Scientist: A tryptophan on a helix stands out at this site on the target, a bacterial Knr4/Smi1-like domain-containing protein. The design facing it is a 65-residue minibinder.

The target sequence is MNWREFKSLTESEWYDCDLYEGVCGYQIQPETRWNSGLTHNEIDSLQKKLGFSVPSMYRTFLSELNGFDQDCVDFQAETAPEIYGRICYQYPEDLENTKWLLEEIEQNRKYVNEALQLEGFPFDDIEGYIALYGHRALVVFKNKSLSPVISIVGTDVGVYGKSLEEYWKKELCVNSLG

The starting binder is SRQERLEAIRQKLRGIFYPTQQGFYGLIDAAEDAGEDKILEKAKEALPEVSEVFNEMFLEVKAQM

Co-folded model of the target and the binder:
């Protein structure tokens, strides 16, 4: 996938998108854009903080796209500070904010392994995880050509995309590409 | 179909539990910032108990699928 094309398609969809007050969950606001990607030096610094190298597809992604330039909105939130939230994580800023998801993954490693095995991925070769969006995380292997994304809520774990490209198309509903 | 209805139930459970987890993390942060040690301790004790109830429900749905 060409991440510049993905950027253009998603930002075009968001330009005049509608918000629905009767829907639970965070929604992307109109005129949202992606933040500028990281330089290769910034990605190298991130990898030092992570303690592992990132998959090649994630490096390419992060060089073009690094979170949204405005929060998402959830009209069903109970308090005003909770109405807006950063659901698409950006790095390095969200390293601390995403530790909860990494901890949940490790607490439920049995179910993560089962989900990976079901889809034909290794699970004894994992170097770590990178939170992407909400409760979705990239699984980082020693084999940097692999980039599956899991969805986890407690013990309920599944492979949401077999590659980072498949994942982002699914998460952001880029259906024009099939 | 029964499988489609079970999948809908699974999605409902995910849609309840995930925001509940986030609410507890927010509650814990607020209690800590306010120095409310008793509320903080209660919230930290409650989250794993709530999580266990939801995880048992997820496992039952999975067993039926």
């Amino acid at each position: 996938m060409n991440w510049r094309e993905f950027k253009s398609l998603t930002e075009s969809e968001w330009y005049d998108c509608d918000l629905y007050e009767g829907v639970c969950g965070y929604q992307i606001q109109p005129e949202t854009r992606w933040n500028s990607g990281l330089t290769h030096n910034e990605i190298d610094s991130l990898q030092k903080k992570l303690g592992f190298s990132v998959p090649s597809m994630y490096r390419t992604f992060l060089s073009e796209l690094n979170g949204f330039d405005q929060d998402c909105v959830d009209f069903q939130a109970e308090t005003a500070p909770e109405i807006y939230g950063r659901i698409c994580y950006q790095y390095p800023e969200d390293l601390e904010n995403t530790k909860w998801l990494l901890e949940e993954i490790e607490q439920n490693r049995k179910y993560v392994n089962e989900a990976l095995q079901l889809e034909g991925f290794p699970f004894d070769d994992i170097e770590g995880y990178i939170a992407l969006y909400g409760h979705r995380a990239l699984v980082v292997f020693k084999n940097k050509s692999l980039s599956p994304v899991i969805s986890i809520v407690g013990t309920d774990v599944g492979v949401y995309g077999k590659s980072l490209e498949e994942y982002w198309k699914k998460e952001l509903c880029v259906n024009s590409l099939g | 179909s029964r499988q489609e209805r079970l999948e809908a139930i699974r999605q409902k459970l995910r849609g309840i539990f995930y925001p509940t987890q986030q609410g507890f993390y927010g509650l814990i942060d607020a209690a800590e910032d306010a120095g409310e040690d008793k509320i903080l301790e209660k919230a930290k004790e409650a989250l794993p108990e709530v999580s266990e109830v939801f995880n048992e429900m997820f496992l039952e749905v999975k067993a039926q699928m």

How do they meet?

Colleague: Every structure here is modelled, and every effect on binding comes from a computed score rather than a measurement. The binder's first helix reaches from the target's Asp156, past Val153, to Glu104 and that tryptophan, Trp100. Its second helix meets the target's Gly154 and Thr155 loop, along with Tyr111 and Glu114. Each mutant is compared with the working design, the best so far.

Scientist: What comes of swapping binder Phe17 to Ile, Gln21 to Lys and Gln22 to Asn?

Colleague: A large predicted loss. These first-helix residues originally meet the target's Val153, Glu104 and Trp100, respectively. The mutant has no reliable placement on the target, and the blame cannot be divided among its swaps.

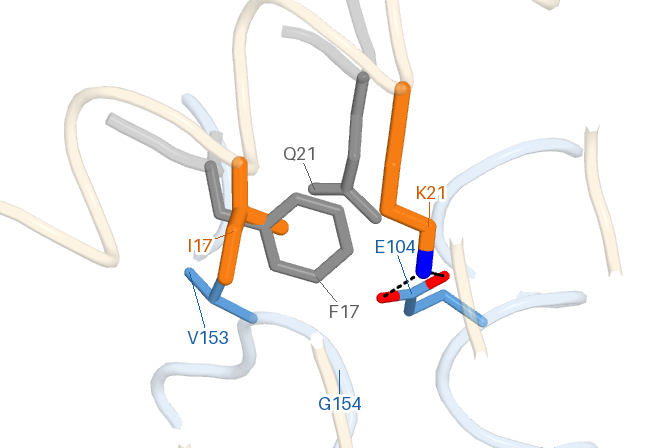
Binder Gln21 to Lys and Phe17 to Ile, with old side chains gray, new ones orange, and target Glu104, Val153 and Gly154 blue. In every panel, a dashed line is a polar contact in that particular model; the text follows the consensus of the predictions, so the two can differ.

Scientist: And Gln21 to Met alone?

Colleague: That is expected to hurt. Glutamine hydrogen-bonds to the target's Glu104, whereas methionine has a similar length but no side-chain donor. Losing that bond is a plausible cause, though the mutant's position is uncertain.

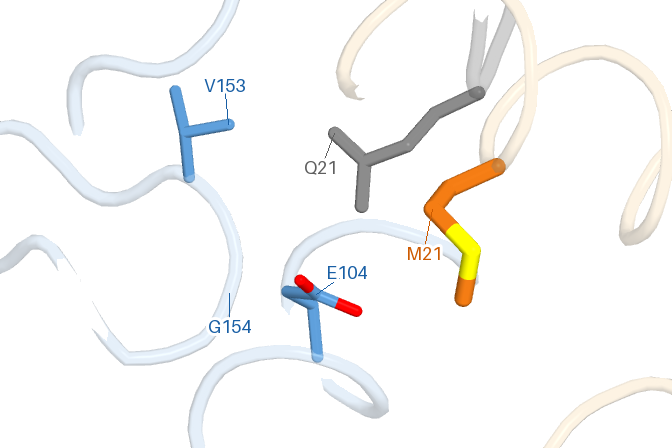
Binder Gln21 to Met, with target Glu104, Val153 and Gly154.

Scientist: How does Gln22 to Asn fare by itself?

Colleague: It is far inferior by the score. Gln22 rests against the target's Trp100. Asparagine keeps the amide but is one carbon shorter, so it may fall short of the ring, although there is no dependable model to confirm that.

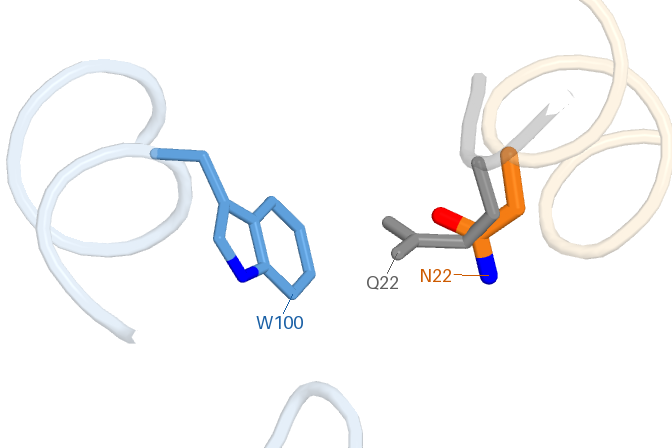
Binder Gln22 to Asn, with target Trp100.

Scientist: What about Arg10 to Glu, earlier in that helix?

Colleague: The swap is predicted to be very harmful. Arg10 forms a salt bridge with the target's Asp156. The new contacts are unresolved, but reversing the charge presumably turns attraction into repulsion.

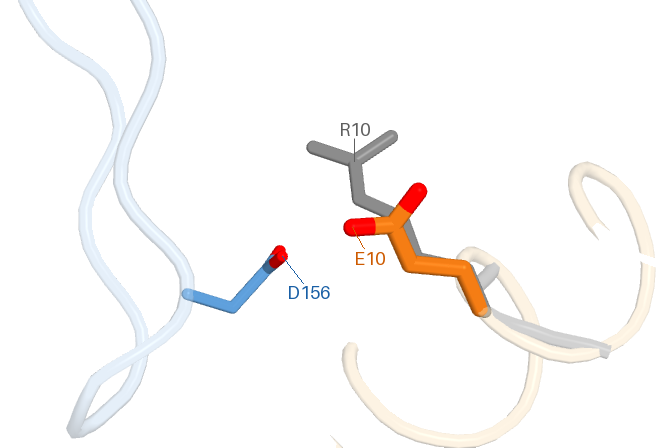
Binder Arg10 to Glu, overlaid on the working design's pose, with target Asp156.

Scientist: Suppose the swap is Gln21 to His.

Colleague: That is a large predicted loss, with no trustworthy pose. Histidine can donate a hydrogen bond, but its rigid ring may not reach the target's Glu104 the way the flexible glutamine does.

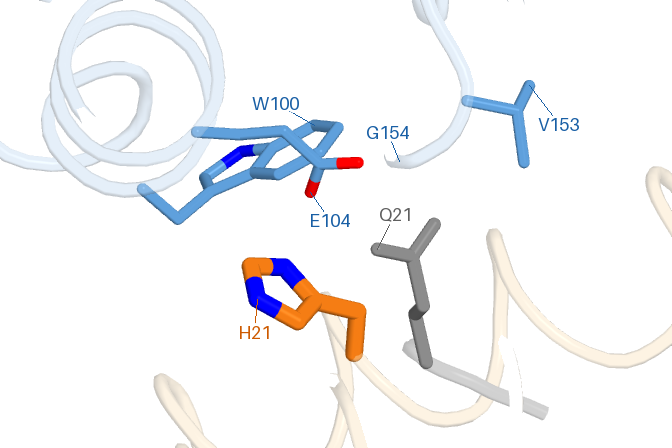
Binder Gln21 to His, with target Trp100, Glu104, Val153 and Gly154.

Scientist: What happens with Arg14 to Glu, Phe17 to Met and Asn55 to Leu together?

Colleague: They are expected to hurt badly. Arg14 pairs with the target's Asp156 and hydrogen-bonds to its Ser151, and both Arg14 and Phe17 lie against its Val153. On the second helix, Asn55 bonds to the backbone of target Thr155. Glutamate could repel Asp156, and leucine's side chain cannot hydrogen-bond, but the mutant's placement is unclear and no swap is isolated.

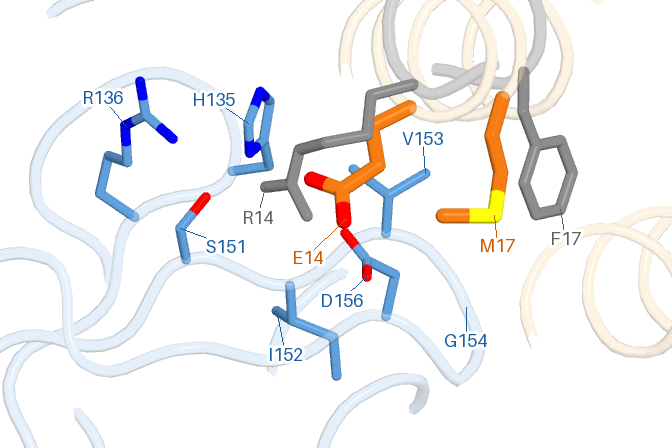
Binder Arg14 to Glu and Phe17 to Met, overlaid on the working design's pose, with target residues including Arg136, Ser151, Val153 and Asp156.

Scientist: And Arg10 to Asn, Tyr18 to Arg and Asn55 to Ser?

Colleague: That mutant is far inferior by the score, so the starting binder remains the working design. Tyr18 nestles among the target's Trp100, Gly134, His135 and Val153, where a charged chain may fit worse than a ring. The other swaps remove the charge facing target Asp156 and shorten the side chain facing Thr155. Any could contribute, and no reliable pose settles it.

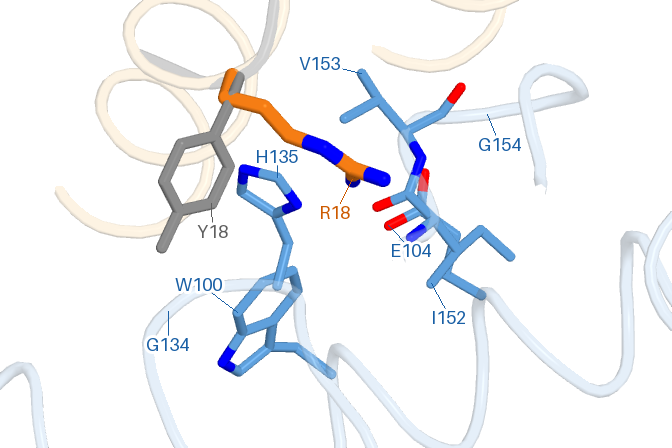
Binder Tyr18 to Arg, overlaid on the working design's pose, with target residues including Trp100, Gly134, His135 and Val153.

Scientist: What does Tyr25 to Arg do, further along the first helix?

Colleague: It brings a large predicted gain and enters the working design. Both side chains lie against the target's Trp100, so the contacts alone don't explain it. Arginine's positive charge may suit the electron-rich indole ring, or the acidic Glu104 on the same target helix.

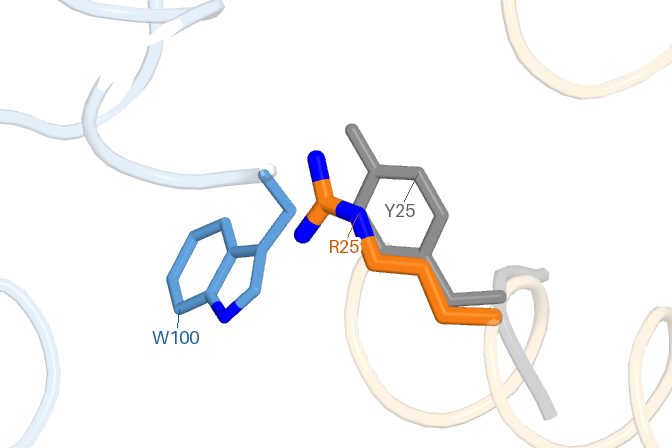
Binder Tyr25 to Arg, with target Trp100.

Scientist: With Arg25 in place, how about Gln21 to Lys?

Colleague: It is inferior by the score. The hydrogen bond to target Glu104 becomes a salt bridge, binder Tyr18 also reaches Glu104, and binder Phe17 meets target Gly154. However, Tyr18 leaves target Gly134, and binder Gln22 and Arg25 both come off Trp100. The new contacts apparently fail to repay that lost packing.

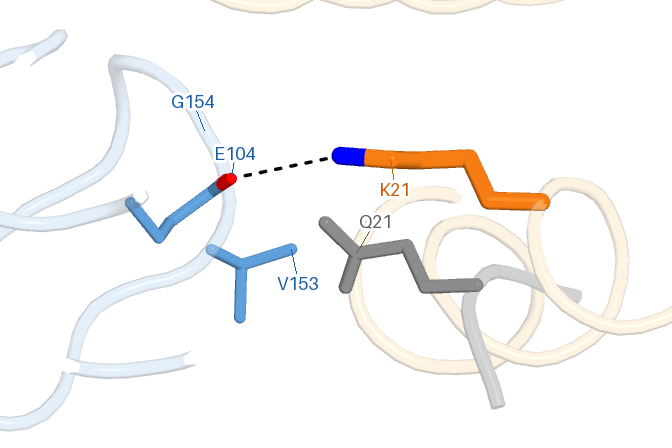
Binder Gln21 to Lys, with target Glu104, Val153 and Gly154.

Scientist: What about Pro48 to Ala, in the second helix?

Colleague: That is predicted to be helpful, and it is carried forward. Neither residue keeps contact with the target, yet the first helix engages differently. Binder Arg25 gains a salt bridge to target Glu104, and binder Asp29 gains one to target Lys99. The binder's Ile28 settles against Trp100 as its Tyr18 and Gln22 leave that ring. Proline disrupts helical hydrogen bonding, so alanine may act indirectly, by changing how the helices sit.

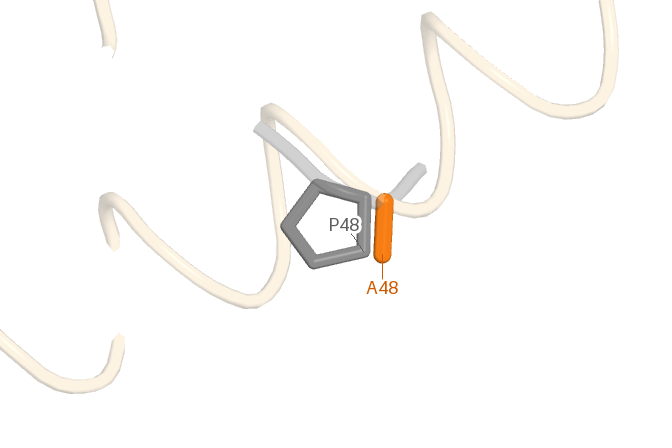
Binder Pro48 to Ala, with no target residue near enough to draw.

Scientist: What if the next swap is Arg25 to Tyr, restoring the original residue?

Colleague: It is expected to hurt, so arginine stays. Tyrosine still touches the target's Trp100 but cannot form the salt bridge to Glu104. Binder Ile28 also loses Trp100, while Asp29 loses its bridge to target Lys99 and a hydrogen bond to Trp100. Arg25 seems to hold this whole stretch in place.

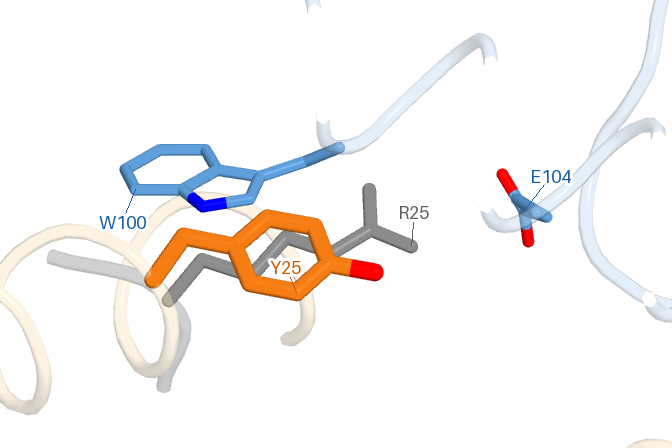
Binder Arg25 to Tyr, with target Trp100 and Glu104.

Scientist: How does Gly23 to Arg turn out?

Colleague: As a large predicted loss. This first-helix glycine has no lasting target contact, while arginine reaches the target's Glu78. Meanwhile binder Arg25 and Asp29 lose their salt bridges, and Ile28 leaves Trp100. Accommodating the long side chain may pull the helix away from better partners.

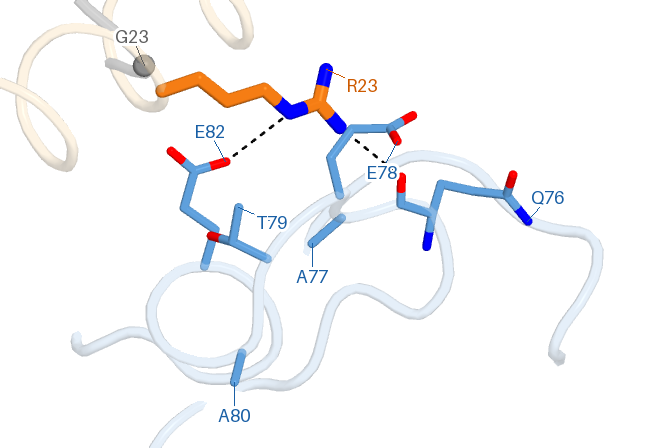
Binder Gly23 to Arg, with target residues including Gln76, Glu78 and Glu82.

Scientist: And Glu45 to Lys, Leu47 to Phe and Phe58 to Leu, all in the second helix?

Colleague: This mutant is superior by the score, and all three swaps join the working design. Position 45 has no stable target contact either way, and Phe47 only grazes the target's Trp100. Leu58 keeps the old phenylalanine's contact with target Asp156 but drops Val153. These small changes don't explain the gain, and no single swap can claim it.

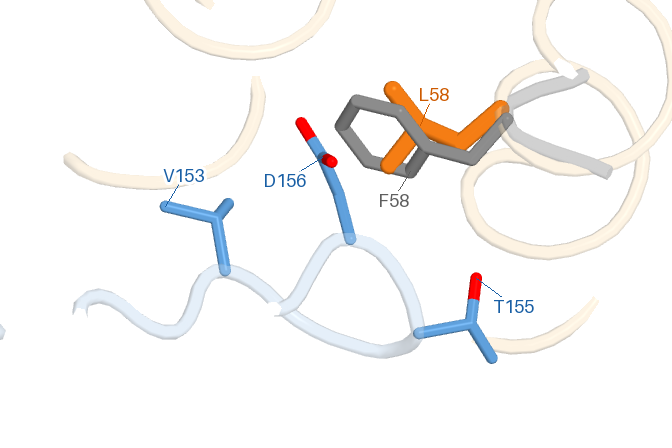
Binder Phe58 to Leu, with target Val153, Thr155 and Asp156.

Scientist: What follows from Gln21 to Asn, Leu58 to Arg and Leu59 to Ile?

Colleague: The combination is predicted to be very harmful, and its placement is uncertain. Asparagine may be too short for the target's Glu104, arginine adds a long charged chain where leucine meets its Asp156, and isoleucine reshapes the side chain against its Tyr111 and Thr155. Their effects cannot be separated.

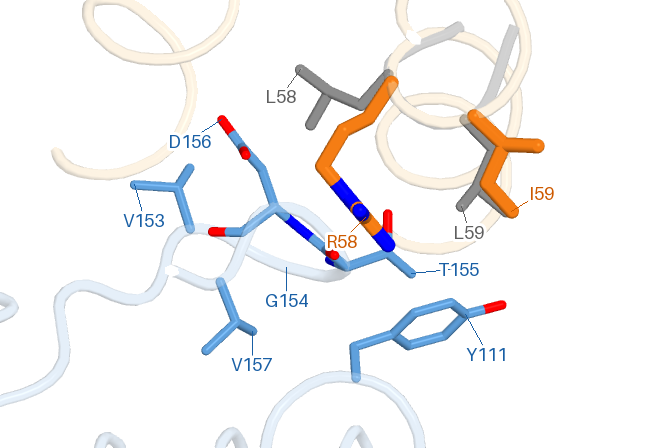
Binder Leu58 to Arg and Leu59 to Ile, overlaid on the working design's pose, with target residues including Tyr111, Thr155 and Asp156.

Scientist: How about Gln21 to Ser, Phe47 to Glu and Leu59 to Arg?

Colleague: Together they are expected to hurt greatly. Ser21 no longer holds the target's Glu104, Glu47 loses the faint touch on its Trp100, and Arg59 merely brushes its Tyr111 and Thr155. Binder Tyr18 and Gln22 regain Trp100, and Phe17 meets target Gly154. However, binder Ile28 leaves Trp100, Asp29 loses its hydrogen bond there, and Lys62 loses its salt bridge to target Glu114. Both helices appear to shift.

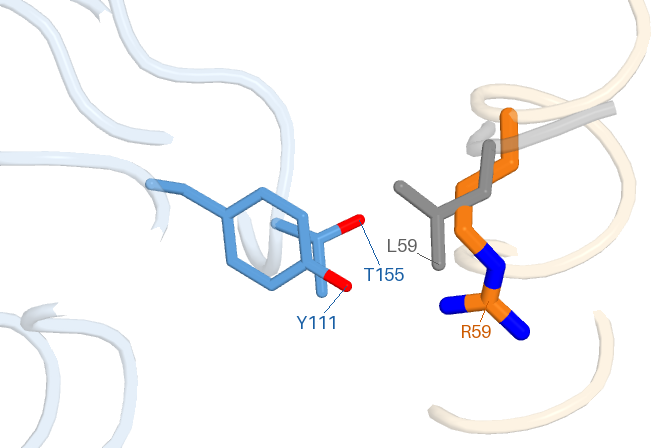
Binder Leu59 to Arg, with target Tyr111 and Thr155.

Scientist: And Arg14 to Glu, Tyr18 to Leu and Asp29 to Gln?

Colleague: That mutant is far inferior by the score. Glu14 still touches the target's Val153, but loses the Ser151 bond and puts a negative charge beside Asp156. Leu18 keeps target His135 and Val153 but not Gly134, and Gln29 lets go of target Lys99 and Trp100. Binder Ile28 loses its packing and Lys62 its salt bridge. Broken charge pairing probably matters, though the swaps come together.

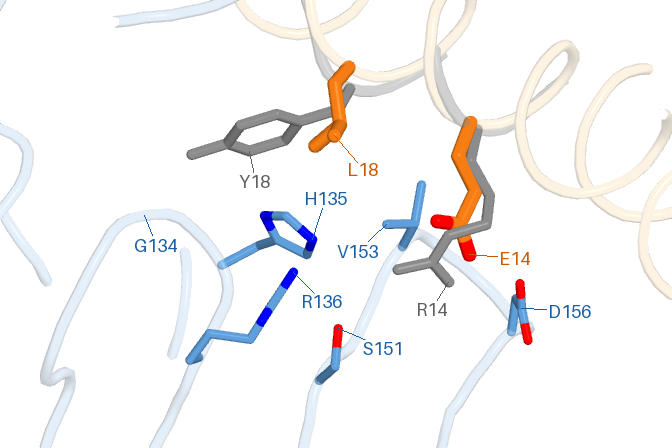
Binder Arg14 to Glu and Tyr18 to Leu, with target residues including Gly134, His135, Ser151, Val153 and Asp156.

Scientist: Which design comes out best overall?

Colleague: The one carrying Tyr25 to Arg, Glu45 to Lys, Leu47 to Phe, Pro48 to Ala and Phe58 to Leu. It is far superior to the start by the score, and its interface is modelled with confidence.

Its sequence is SRQERLEAIRQKLRGIFYPTQQGFRGLIDAAEDAGEDKILEKAKKAFAEVSEVFNEMLLEVKAQM

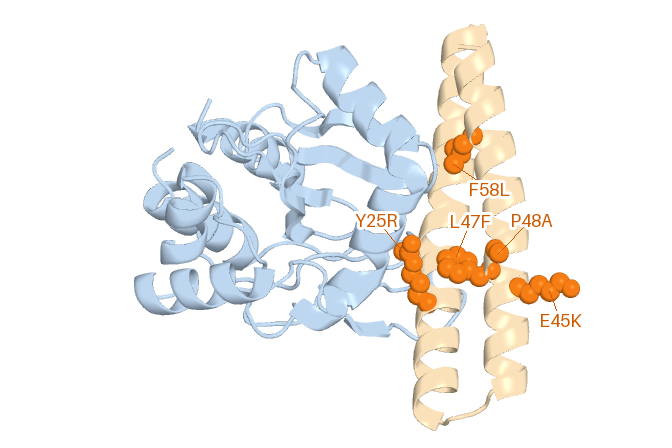
The whole final complex, with the target pale blue, the binder pale orange and side chains that differ from the start as orange spheres.

Scientist: So what does this target want from a binder?

Colleague: The predictions favor matched charges around a few packing contacts. Binder Arg10 and Arg14 pair with target Asp156, binder Asp29 with target Lys99, and binder Lys62 with target Glu114. Arginine at 25 serves both Trp100 and Glu104, beside a glutamine at 21 that outranks every single replacement tried. For packing, the binder offers aromatic Phe17 and Tyr18 to Val153, Ile28 to Trp100 and Leu59 to Tyr111, while its Asn55 bonds to the Thr155 backbone, though none of these is tested alone. Away from the contacts, alanine is preferred to proline at 48.

The predictions disfavor acidic side chains facing Asp156, shortening Gln22 in the starting design, and a bulky arginine at 23. They also argue against gaining a new contact, even a salt bridge, at the cost of the packing around Trp100.